User: The target is ubiquitin-conjugating enzyme E2 G2: MAGTALKRLMAEYKQLTLNPPEGIVAGPMNEENFFEWEALIMGPEDTCFEFGVFPAILSFPLDYPLSPPKMRFTCEMFHPNIYPDGRVCISILHAPGDDPMGYESSAERWSPVQSVEKILLSVVSMLAEPNDESGANVDASKMWRDDREQFYKIAKQIVQKSLGL

The starting nanobody, numbered sequentially like the target, is: EVQLVESGGGLVQPGRSLTLSCAASGFTSLFNVFGWYRQAPGKQRELVALINRGSTEYADSVKGRFTISRDNAKNSIYLQMNSLRPEDTALYYCAKIVVLRLGGLFIKIIYWGQGTQVTVSS

All structures and binding changes here come from computer predictions, not laboratory measurements.

What does F to M at position 106 in the binder's CDR3 do?

Model: It is predicted to impair binding. F106 rests against target V25, A26, E38 and L40, with a backbone hydrogen bond to E38. Methionine yields no reliable placement of the binder, suggesting that this patch prefers a ring to a flexible chain.

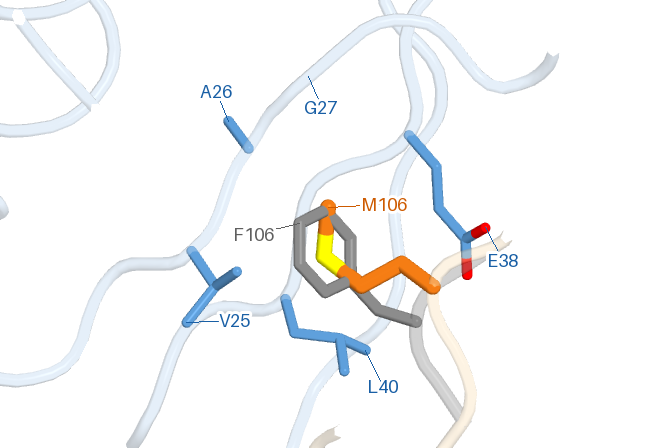
F to M at position 106 near target V25, A26, E38 and L40, with the old side chain gray, the new one orange and target residues blue. The close-ups each come from a single predicted structure, whose polar contacts are dashed; only those that persist from model to model count as bonds in the text.

User: What about I to Y at position 110, also in CDR3?

Model: This variant ranks far worse. I110 only grazes target L163, yet with tyrosine the docking becomes uncertain. The larger ring may not fit.

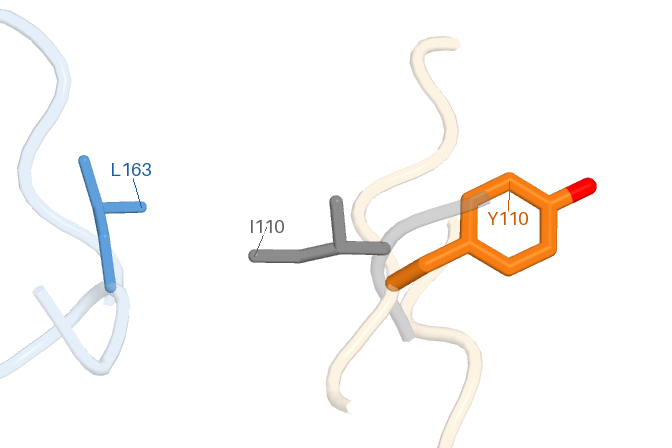
I to Y at position 110, beside target L163.

User: Suppose we combine L to R at position 30, S to R at position 55 and F to W at position 106?

Model: The combination comes out ahead and becomes the parent sequence. In CDR1, R30 trades leucine's contact with target V25 for P20 and hydrogen bonds to the P21 and I24 backbones. In CDR2, S55's hydrogen bonds to target E45 and E50 give way to R55 lying against both and forming salt bridges with D46 and E50, a good match for this acidic loop. W106 keeps most of phenylalanine's contacts, and binder D60 gains a salt bridge to target K156. No single substitution can be credited.

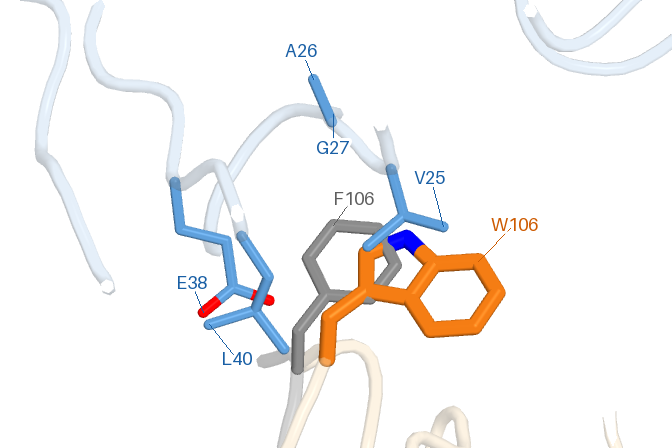
F to W at position 106, near target V25, A26, E38 and L40.

User: And F to L at position 31, in CDR1?

Model: Binding is predicted to diminish. Leucine keeps the contact with target M42 and adds V53, but binder W106 loses its backbone hydrogen bond to target E38. Removing the ring may shift how the loops sit.

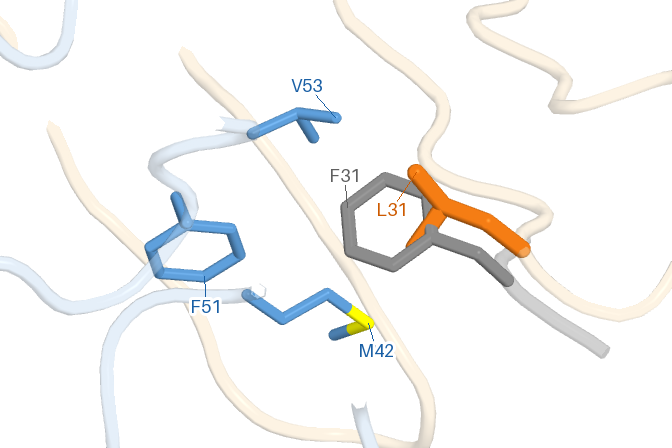
F to L at position 31, near target M42, F51 and V53.

User: How does W to Y at position 106 fare?

Model: It ranks worse. Tyrosine still covers target V25, A26 and L40, but the backbone bond to E38 disappears, as does binder K108's packing against target S162. The broader tryptophan may position CDR3 better.

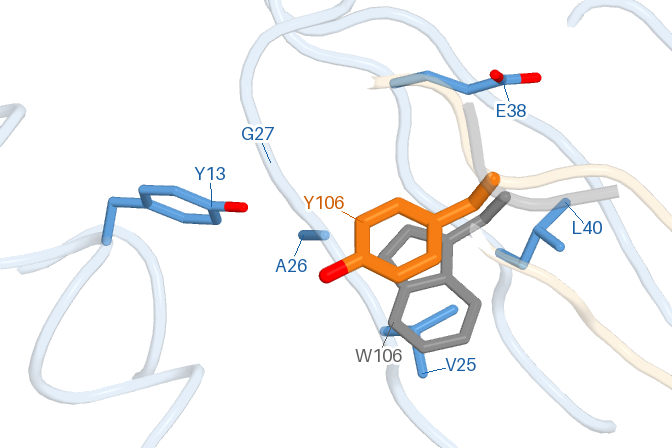
W to Y at position 106, near target V25, A26, E38 and L40.

User: What about I to V at position 51, in CDR2?

Model: Predicted binding is essentially unchanged, and the parent sequence keeps I51. Either side chain merely brushes target F51.

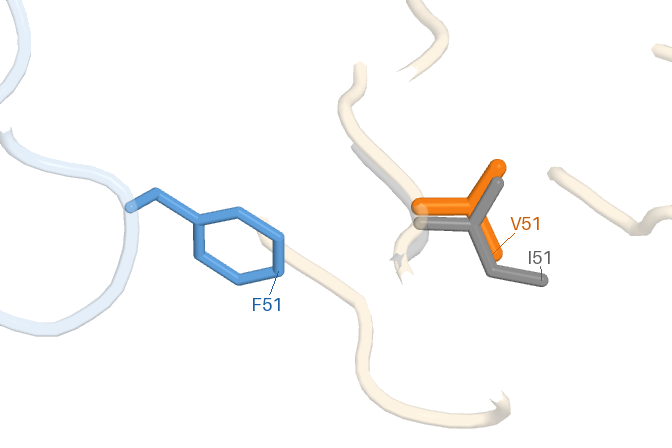
I to V at position 51, beside target F51.

User: And next door, L to V at position 50?

Model: This is predicted to boost binding greatly, and it joins the parent sequence. Leucine contacts target F51 and L163, while valine keeps only F51. Binder Y37 now hydrogen-bonds to the target's L163 backbone, and binder R30 and F31 reach target V25 and L40, respectively. Some contacts go, including the salt bridge from binder D60 to target K156. The shorter side chain may let the binder settle more favorably.

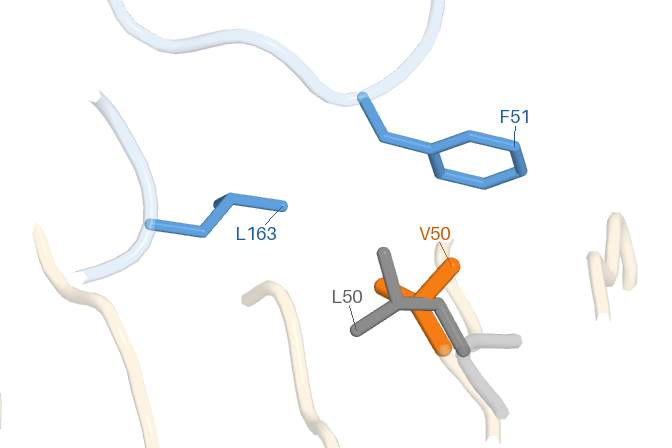
L to V at position 50, near target F51 and L163.

User: What happens with I to T at position 110?

Model: It comes out far behind in the prediction. I110 now packs against target L163, whereas threonine only skims L163 and G164, and binder N52 loses contact with target M42. Together with the tyrosine variant, this suggests a need for a medium-sized hydrophobic residue.

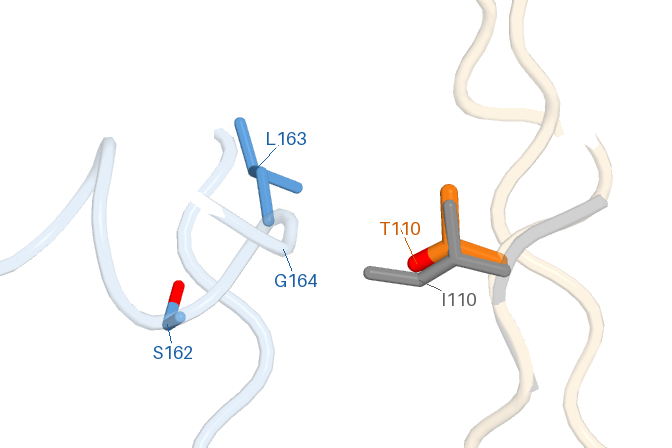
I to T at position 110, near target S162, L163 and G164.

User: How about K to F at position 108, in CDR3?

Model: It is predicted to destabilize the complex severely. K108 lies against target V53 and hydrogen-bonds to the V53 and S162 backbones. A phenyl ring cannot make those bonds, and no dependable binding arrangement emerges.

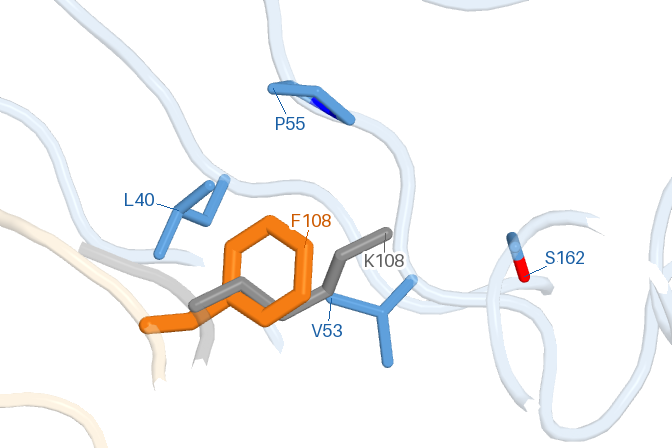
K to F at position 108, near target L40, V53, P55 and S162.

User: And V to I at position 99, in the same loop?

Model: That ranks far worse. Valine touches target L40, and isoleucine adds M42 and V53. However, binder R30 loses target V25, and binder F31 loses target I24 and L40. The extra bulk may displace CDR1, so more local contact need not help the whole interface.

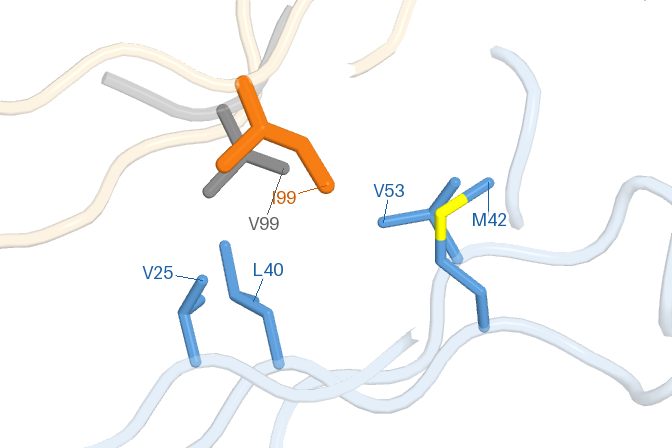
V to I at position 99, near target V25, L40, M42 and V53.

User: What does K to V at position 108 do?

Model: It is predicted to impair binding sharply, and the binder cannot be placed with confidence. Both a small and a large hydrophobic replacement fall short, which points to lysine's bonds with the target backbone at V53 and S162.

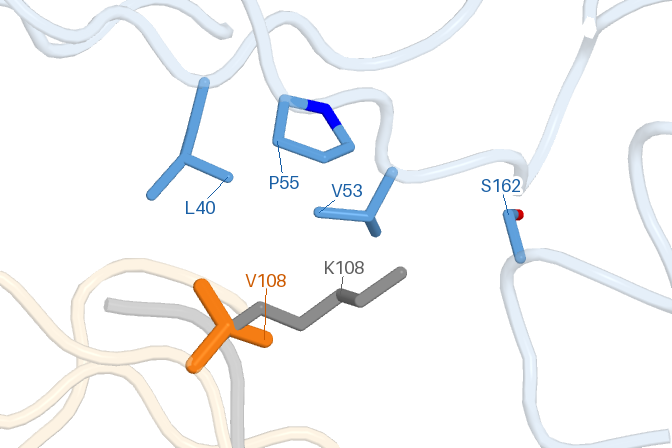
K to V at position 108, overlaid on the parent's pose near target V53 and S162.

User: What about V to K at position 50?

Model: The variant comes out far behind. Valine sits against target F51, while lysine leaves no trustworthy model of the complex. A long, charged side chain probably suits this hydrophobic spot poorly.

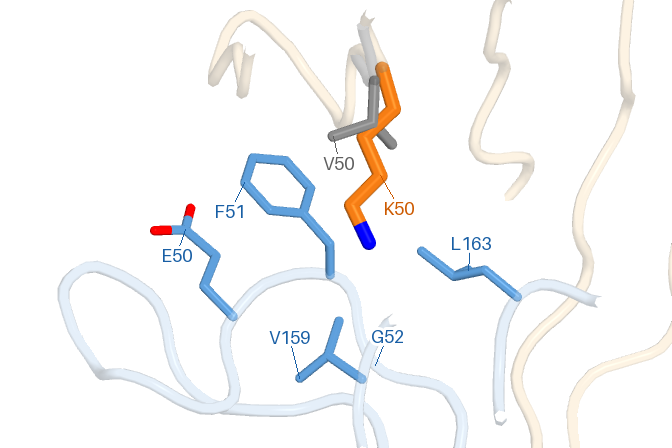
V to K at position 50, overlaid on the parent's pose near target E50, F51 and L163.

User: And T to S at position 56, in CDR2?

Model: It ranks about the same, so T56 stays. Both residues hardly reach target F51, and the methyl group appears to matter little.

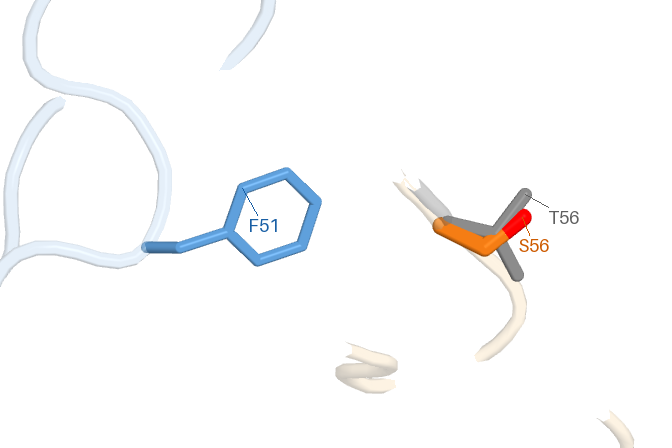
T to S at position 56, beside target F51.

User: How does F to L at position 31 fare now that the parent sequence carries V50?

Model: Here it is predicted to diminish binding greatly. F31 now nestles among target G23, I24, V25, L40, M42 and V53, and leucine retains only G23 and M42. The penalty is larger than before, plausibly because the ring is more deeply engaged.

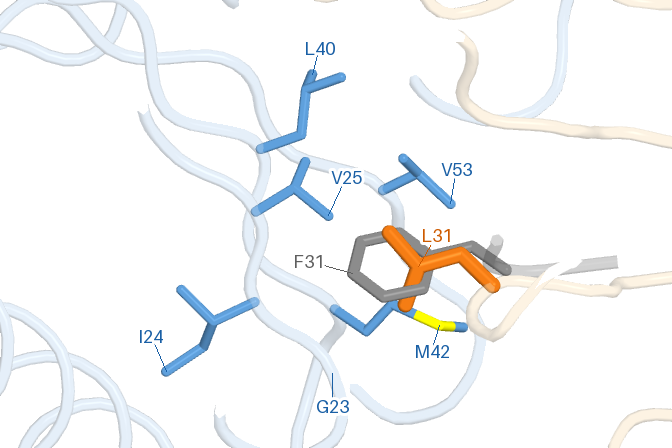
F to L at position 31, near target G23, I24, V25, L40, M42 and V53.

User: What about W to H at position 106?

Model: Histidine ranks far worse. Tryptophan lies across target V25, A26 and E38, with a backbone bond to E38, while histidine keeps only a faint touch on E38. Its ring is probably too small and polar for this surface.

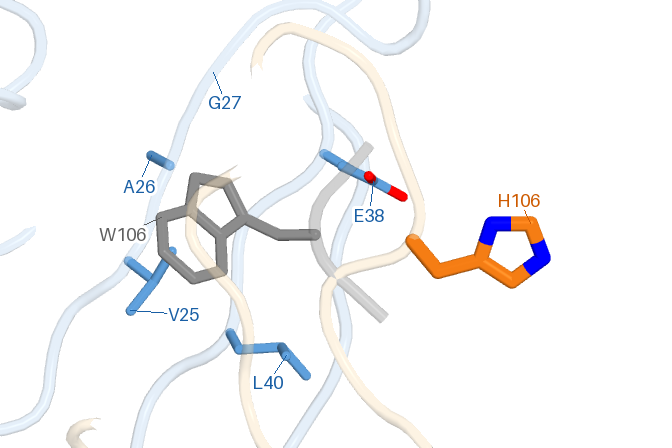
W to H at position 106, near target V25, A26, E38 and L40.

User: And L to R at position 105, in CDR3?

Model: This substitution is predicted to improve binding and is carried forward. Arginine preserves leucine's contacts with target M29 and E38 and adds a salt bridge to E38. Its long stem likely stands in for leucine while its tip complements the acid.

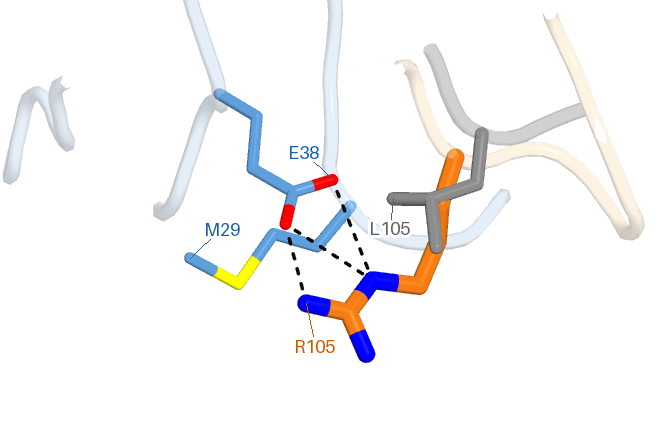
L to R at position 105, near target M29 and E38.

User: Which design ranks best overall, and what does this target want from a binder?

Model: The best design carries R30, V50, R55, R105 and W106, and ranks far better than the start: EVQLVESGGGLVQPGRSLTLSCAASGFTSRFNVFGWYRQAPGKQRELVAVINRGRTEYADSVKGRFTISRDNAKNSIYLQMNSLRPEDTALYYCAKIVVLRLGGRWIKIIYWGQGTQVTVSS

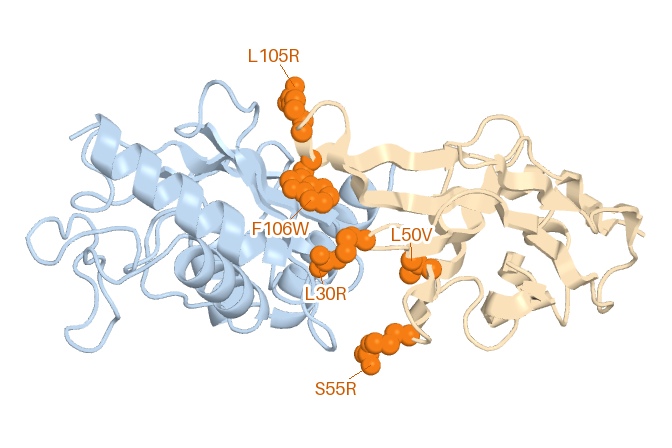
The final complex, with the target pale blue, the binder pale orange and side chains that differ from the start as orange spheres.

The predictions favor a closely fitted hydrophobic center. On the binder, that means aromatic F31 against target L40 and M42, a broad ring at 106 over target V25 and A26, compact valines at 50 and 99 against target F51 and L40, and I110 against target L163.

Around that center, they favor binder K108 bonding to the target backbone and R105 pairing with target E38. Binder R55 complements target D46 and E50, although its benefit, like that of R30, is not isolated. Conservative changes at binder positions 51 and 56 make little difference.

They disfavor smaller side chains at binder positions 31 and 106, extra bulk at 50 and 99, lysine at 50, hydrophobic replacements at 108, and tyrosine or threonine at 110.